# Shaping a minibinder for a deazaflavin-dependent oxidoreductase

A tryptophan sits just beyond a helix rich in leucine and arginine, marking one edge of the binding site on this deazaflavin-dependent oxidoreductase, a nitroreductase-family protein from Actinomycetes. All structures and binding effects described here are computed, not measured in a laboratory.

Target: MQPQDYSARTAYRPPKRLYARLNRLIGVPLARLGWTPSDVVSLEVRGRSSGRTRSTPVVLARYEGATYVVSLAGEAQWVRNVRADGGRAVLRRRKPVEVILEELPVAERAPILAAYLHQSARRGGDDAAAGQARNYFGLAGTATLEDFAAIADRYPVFRVRRLA

Starting 82-residue binder: MTIEERQQKFADLVQEELEEDKSFKDDEDFDDNPDPPFDGNVPPPSQFVNLVVKAIAEALGLSEADQAELKEFLEKMVAQLQ

Predicted starting complex, target first:
Amino acid sequence: MQPQDYSARTAYRPPKRLYARLNRLIGVPLARLGWTPSDVVSLEVRGRSSGRTRSTPVVLARYEGATYVVSLAGEAQWVRNVRADGGRAVLRRRKPVEVILEELPVAERAPILAAYLHQSARRGGDDAAAGQARNYFGLAGTATLEDFAAIADRYPVFRVRRLA
Amino acid sequence: MTIEERQQKFADLVQEELEEDKSFKDDEDFDDNPDPPFDGNVPPPSQFVNLVVKAIAEALGLSEADQAELKEFLEKMVAQLQ
């Protein structure tokens, strides 16, 4: 199966290829300089076939004192790479932090997805919240935790732990 | 570090990332559709820049004057990446 049709796996509508590329080309340097909010970092993962490392910017979700990474696009290549490497990754905002990304069971994802949306909406302002709920999750701006639970199986969520 | 020095380091890192992006172009382990932290939702480039400036201003506590300067800087960088 070719996993390049992200819309078939989640409701997320990724930006056009040019803007997604600009987001990465700008976002990684911003994170490396620490010119980002503390929840915006660079995620470095090793390619499962090539062994090469590639950086991509991500937004961390915080919930009940723990930190998480969410994949809006579902089973993206970085998700597959992380799974193949035992959850190993590096989070970088100025300084690298070696971590293990531990994937959450479906039943535990809904509160984290809601927290992710809330954090992202604050950055975009109140007017953006309903649009982001729709564009990220296919949900109304008034979505409840039950609504998030109903779609949670499509969105991988990882808990961040420092490498012991 | 001055604002100008920070902007130059940013420009250098963008160039470095651009060269790495070219080297990954045909890499089947990666694609161009990762989840972006600054959701563009396909807006005009000026709206993308505005979202980025807002995020940085919040993180660093920038004045309105610094935000305007950053916006102009980022608009020039985005134009060069076309």

Every substitution is in the binder. Each design is compared with the working design, the best so far, which changes only where stated.

## The binder's long loop and its approach

Claim: F to Q at position 24, with D to P at position 32, makes a better predicted binder. Agree or disagree?

Prediction: Disagree; it is about equal. At the end of the binder's first helix, Q24 keeps the ring's contact with target R52 and adds a hydrogen bond to target R54. Loop position 32 only grazes the target either way. Binder D35 loses a hydrogen bond, perhaps offsetting the gain.

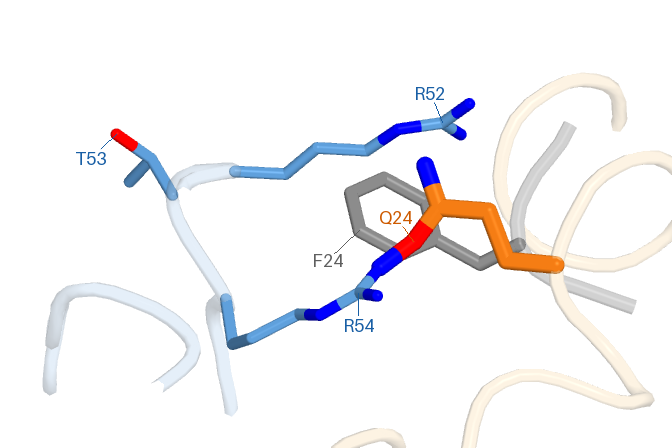
F to Q at position 24 beside target R52, T53 and R54, with the old side chain gray, the new one orange and the target blue. The close-ups each come from a single predicted structure, whose polar contacts are dashed; a bond that most other predictions lack is treated as absent in the text.

Does E to K at position 28 leave the target bound more firmly in the model?

Prediction: Yes, more firmly, and this becomes the working design. Both side chains at this loop position merely brush target Q77, and binder D21 loses its salt bridge to target R24. The contacts do not explain the improvement.

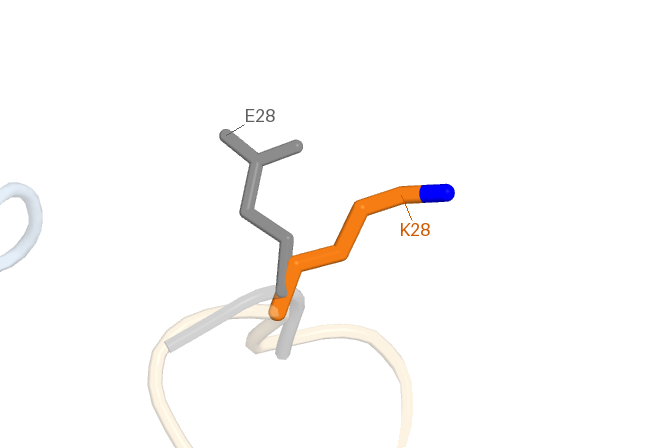
E to K at position 28, with no target residue near enough to draw.

## Around the target's leucine-rich helix

Would dropping the design with E to K at position 17 and P to M at position 44 mean missing a better predicted binder?

Prediction: No, binding declines. Binder K17 lies against target R24, L25 and V28, as the glutamate does, while loop position 44 stays marginal. Binder salt bridges to target R21, R52 and R54 disappear, though one to R24 returns. Positive charge may suit this arginine-rich surface poorly, but neither substitution is isolated.

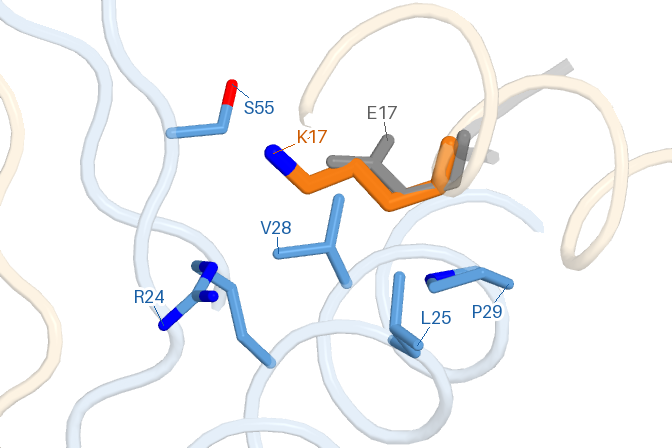
E to K at position 17 near target R24, L25, V28, P29 and S55.

What is the likely effect of F to L at position 10 with N to Y at position 33?

Prediction: Likely a gain in binding, and both are carried forward. In the first helix, the smaller L10 keeps target L30 and L33 but gives up I26, P29 and W35. Binder Y33 makes a glancing contact with target Y6 where asparagine has no steady partner, and binder F38 gains a backbone hydrogen bond to target N23. The loop may settle better, though credit cannot be divided.

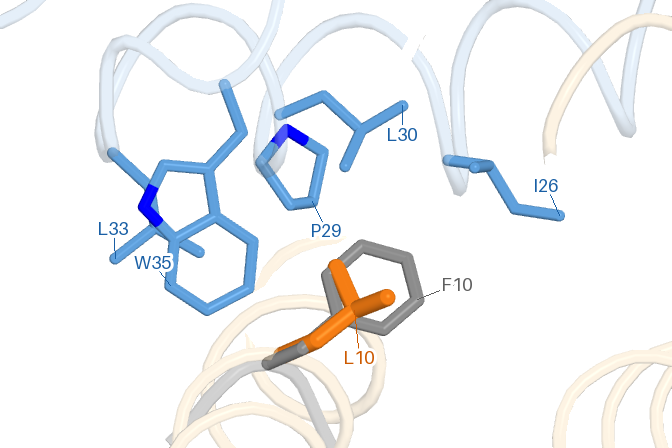
F to L at position 10 among target I26, P29, L30, L33 and W35.

Is D to M at position 21, with F to Y at position 30, a predicted gain, loss or neutral change?

Prediction: Neutral. Binder M21 trades salt bridges to target R21 and R54 for contact with R24, keeping L25. In the loop, Y30 loses the phenylalanine's close fit against target G47 and R54. A new hydrogen bond from binder D39 to target Y136 may help compensate.

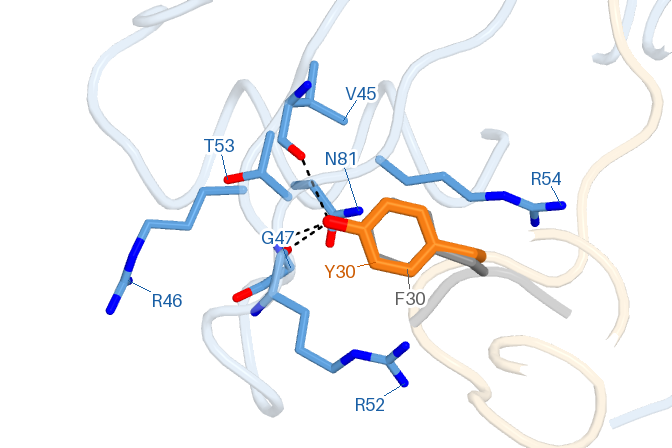
F to Y at position 30 near target V45, G47, R52, R54 and N81.

How does L to Q at position 13, with L to N at position 81, affect modelled binding?

Prediction: Very negatively; the binder can no longer be placed reliably. In the working design, L13 rests against target P29, R32 and L33, while L81, in the third helix, covers target L22 and L25. Polar amides probably suit these greasy patches poorly, although either substitution could be responsible.

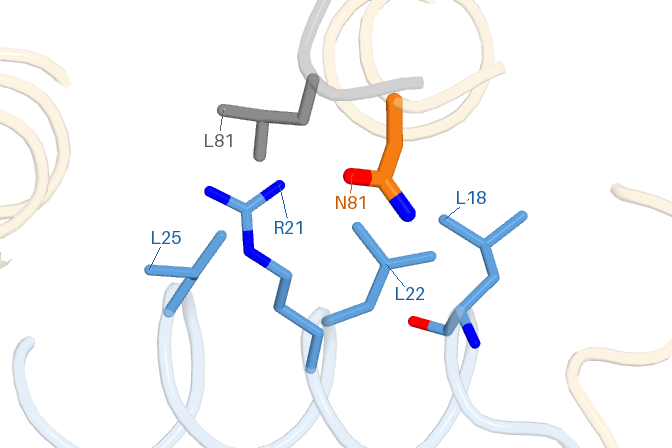
L to N at position 81, laid onto the earlier design's pose beside target L18, R21, L22 and L25.

Claim: E to D at position 17, with D to P at position 21, improves predicted binding. Agree or disagree?

Prediction: Disagree; it binds far worse, with no dependable docked arrangement. Aspartate has less reach than binder E17, which spans target L25, V28 and P29. Proline cannot make D21's salt bridges and may distort the first helix. Since methionine is tolerated there in another pair, lost charge alone seems an unlikely cause.

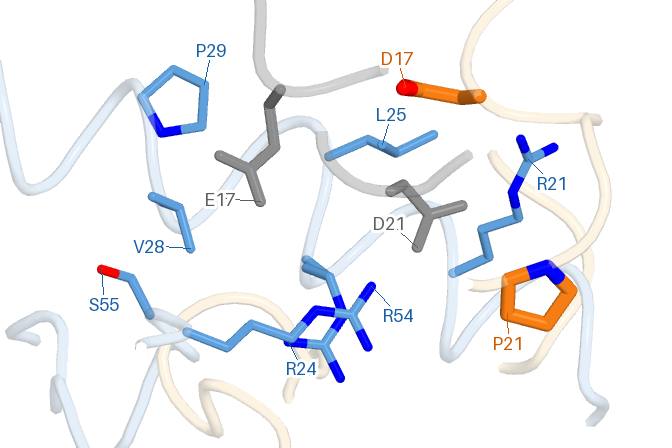
E to D at position 17 and D to P at position 21, laid onto the earlier design's pose near target R21, R24, L25, V28, P29 and R54.

## The loop and the first helix

Does P to G at position 34, with P to N at position 44, give a firmer computed hold?

Prediction: Yes, much firmer, and both join the working design. Neither loop position touches the target much, before or after. Their neighbors do: binder D32 gains a backbone hydrogen bond to target R24, binder Y33 settles against that arginine, and binder V42 meets target Y19. Removing rigid prolines may let the loop fit better, but their separate effects are unknown.

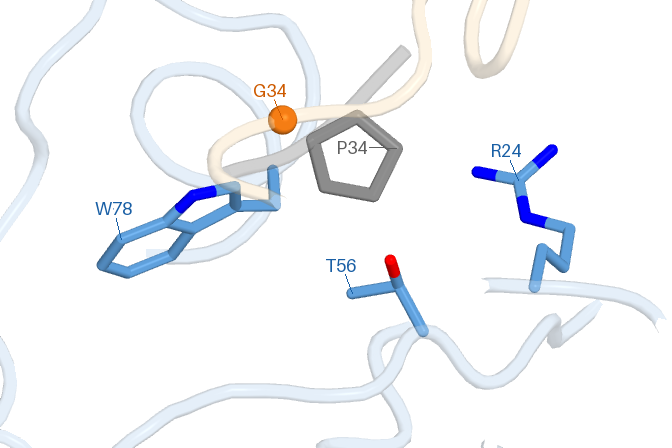
P to G at position 34 near target R24, T56 and W78.

Would skipping E to R at position 17, paired with L to I at position 81, forfeit a better predicted binder?

Prediction: No, binding falls sharply. Binder R17 retains the glutamate's contacts and hydrogen-bonds to the backbone of target S55, but brings positive charge close to target R54. Binder I81 keeps the leucine's partners, while binder D32 loses target Q77. Repulsion is a plausible cause, though isoleucine's different shape may contribute.

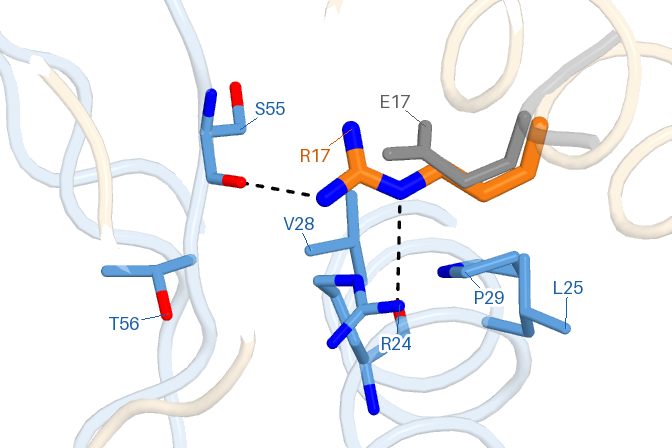
E to R at position 17 near target R24, L25, V28, P29, S55 and T56.

What is the likely effect of E to L at position 17 with F to E at position 30?

Prediction: Likely a large loss in binding. Binder L17 keeps the old contacts and adds target R24. Binder E30 still touches target R54 but abandons V45 and G47, and salt bridges to target R21 and R32 vanish. The missing ring may matter, but the pair leaves that unproven.

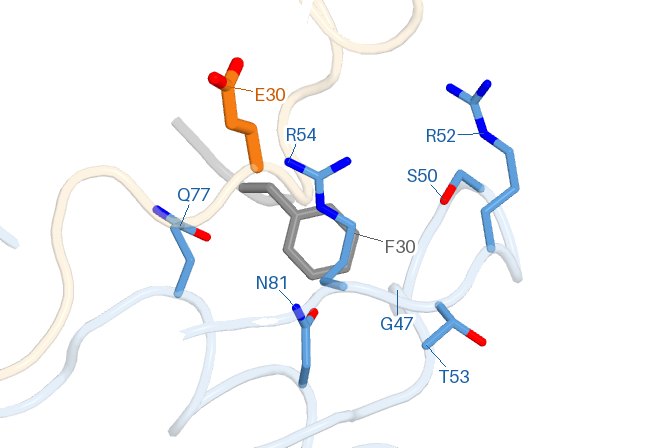
F to E at position 30 near target G47, S50, R52, R54, Q77 and N81.

Is E to Q at position 17, alone, a predicted gain, loss or neutral change?

Prediction: Neutral. Binder Q17 covers the same target L25, V28 and P29, while nearby salt bridges rearrange. Negative charge therefore seems dispensable here, and a side chain of glutamate's size and shape appears sufficient.

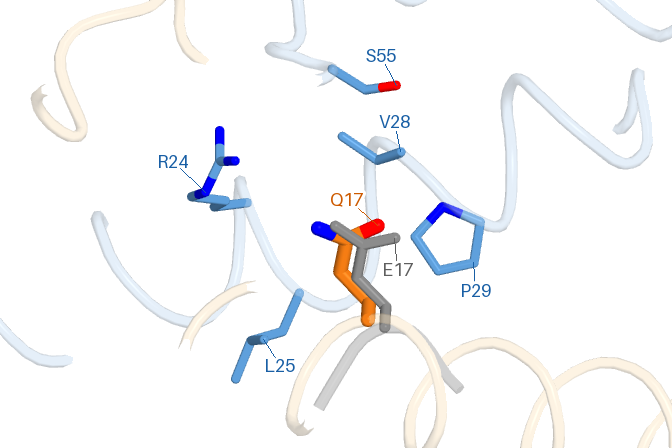
E to Q at position 17 beside target R24, L25, V28, P29 and S55.

How does K to L at position 9, with D to P at position 35, affect modelled binding?

Prediction: Negligibly, most likely. Binder L9 adds target W35 to the lysine's contact with L33. In the loop, P35 gives up the aspartate's hydrogen bonds to the backbone of target L72 and A73, resting instead against V58 and L72. New nonpolar contact may balance the polar loss.

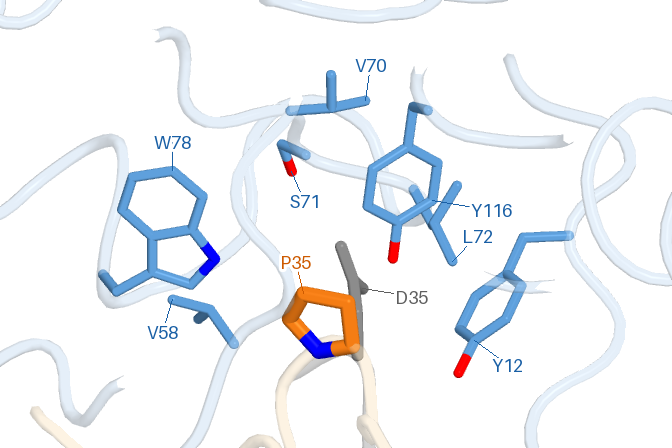
D to P at position 35 near target Y12, V58, S71, L72 and W78.

## The second helix and the interface rim

Claim: F to M at position 48 makes a better predicted binder. Agree or disagree?

Prediction: Disagree; it binds worse. In the second helix, M48 keeps target Y19, L22 and N23 and even reaches I26, though binder Y33 slips off target R24. A flexible chain probably fills this spot less well than a flat ring.

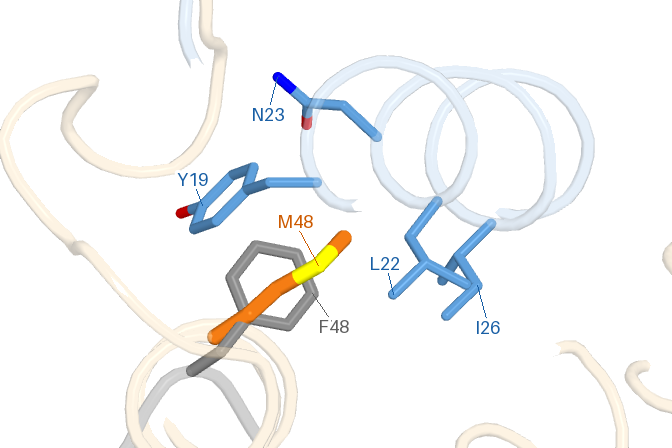
F to M at position 48 beside target Y19, L22, N23 and I26.

Does F to I at position 48 leave the target bound more firmly in the model?

Prediction: No, far less firmly. Binder I48 keeps target Y19 but loses L22 and N23, and binder V42 also leaves Y19. With the methionine result, this suggests that size and shape matter beyond simple greasiness.

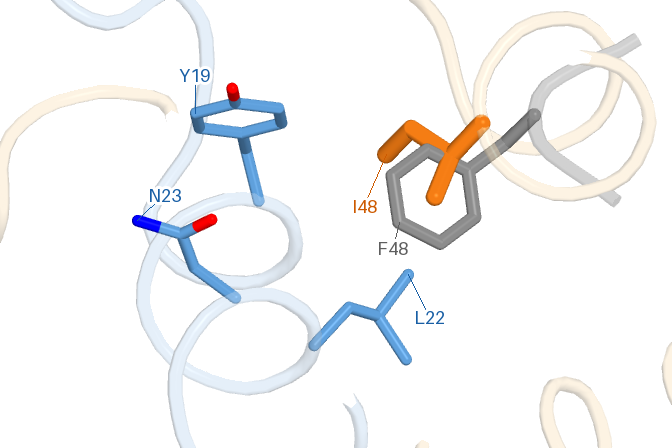
F to I at position 48 beside target Y19, L22 and N23.

Would leaving out K to R at position 9 mean missing a better predicted binder?

Prediction: No, it binds about the same. The binder's lysine lies against target L33, whereas arginine only skims it, so this contact probably contributes little.

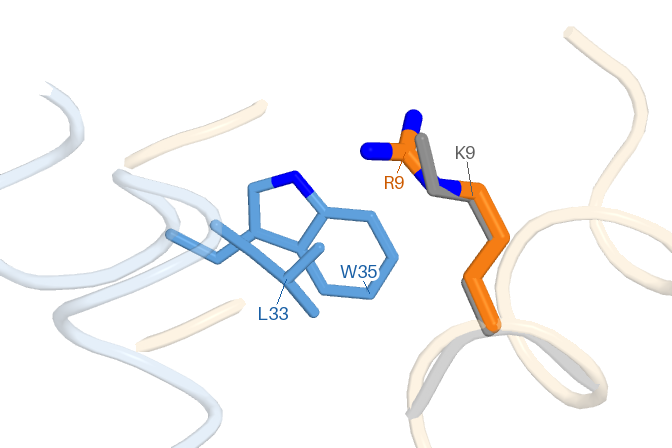
K to R at position 9 near target L33 and W35.

What is the likely effect of E to A at position 16 with K to L at position 54?

Prediction: Likely no real change in binding. Binder A16 cannot form the glutamate's salt bridge to target R32, and binder L54 loses a faint contact with target G125. Both interactions appear expendable, at least in this pair.

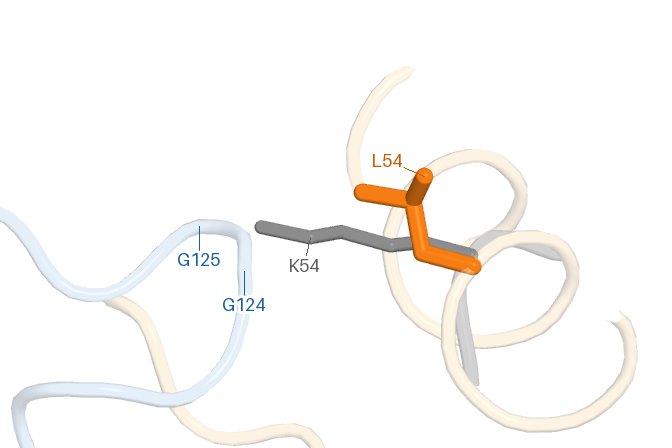
K to L at position 54 near target G124 and G125.

## What the target wants

The best design, predicted to bind far better than the start, carries F to L at position 10, E to K at position 28, N to Y at position 33, P to G at position 34 and P to N at position 44.

Final binder: MTIEERQQKLADLVQEELEEDKSFKDDKDFDDYGDPPFDGNVPNPSQFVNLVVKAIAEALGLSEADQAELKEFLEKMVAQLQ

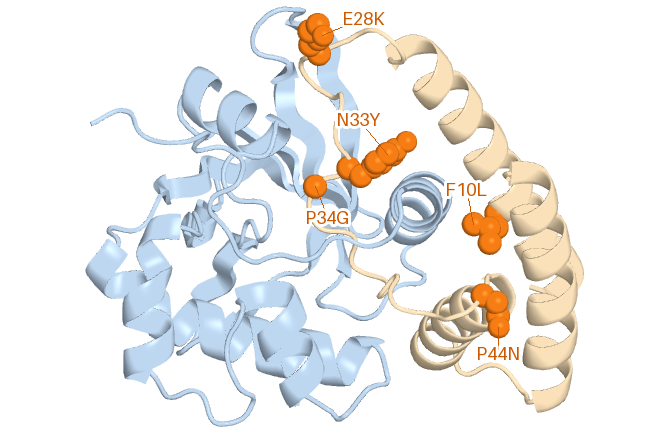
The final complex, with the target pale blue, the binder pale orange and side chains that differ from the start as orange spheres.

The predictions favor nonpolar cover for the target's helix. The clearest case is the binder's F48 ring against target Y19, L22 and N23, where methionine and especially isoleucine fall short. Paired substitutions also support keeping binder L13, L81 and F30, the last against target V45, G47 and R54. Binder L10 suffices beside target L30 and L33, and position 17 accepts glutamate or glutamine.

In the binder's loop, the predictions favor K28, Y33, G34 and N44, with D29 hydrogen-bonding to target R48, S49 and S50, although D29 is never varied. Binder positions 9, 16, 24 and 54 look tolerant. On the evidence of paired changes, avoid polar replacements for L13 and L81, proline at position 21 and positive charge at position 17.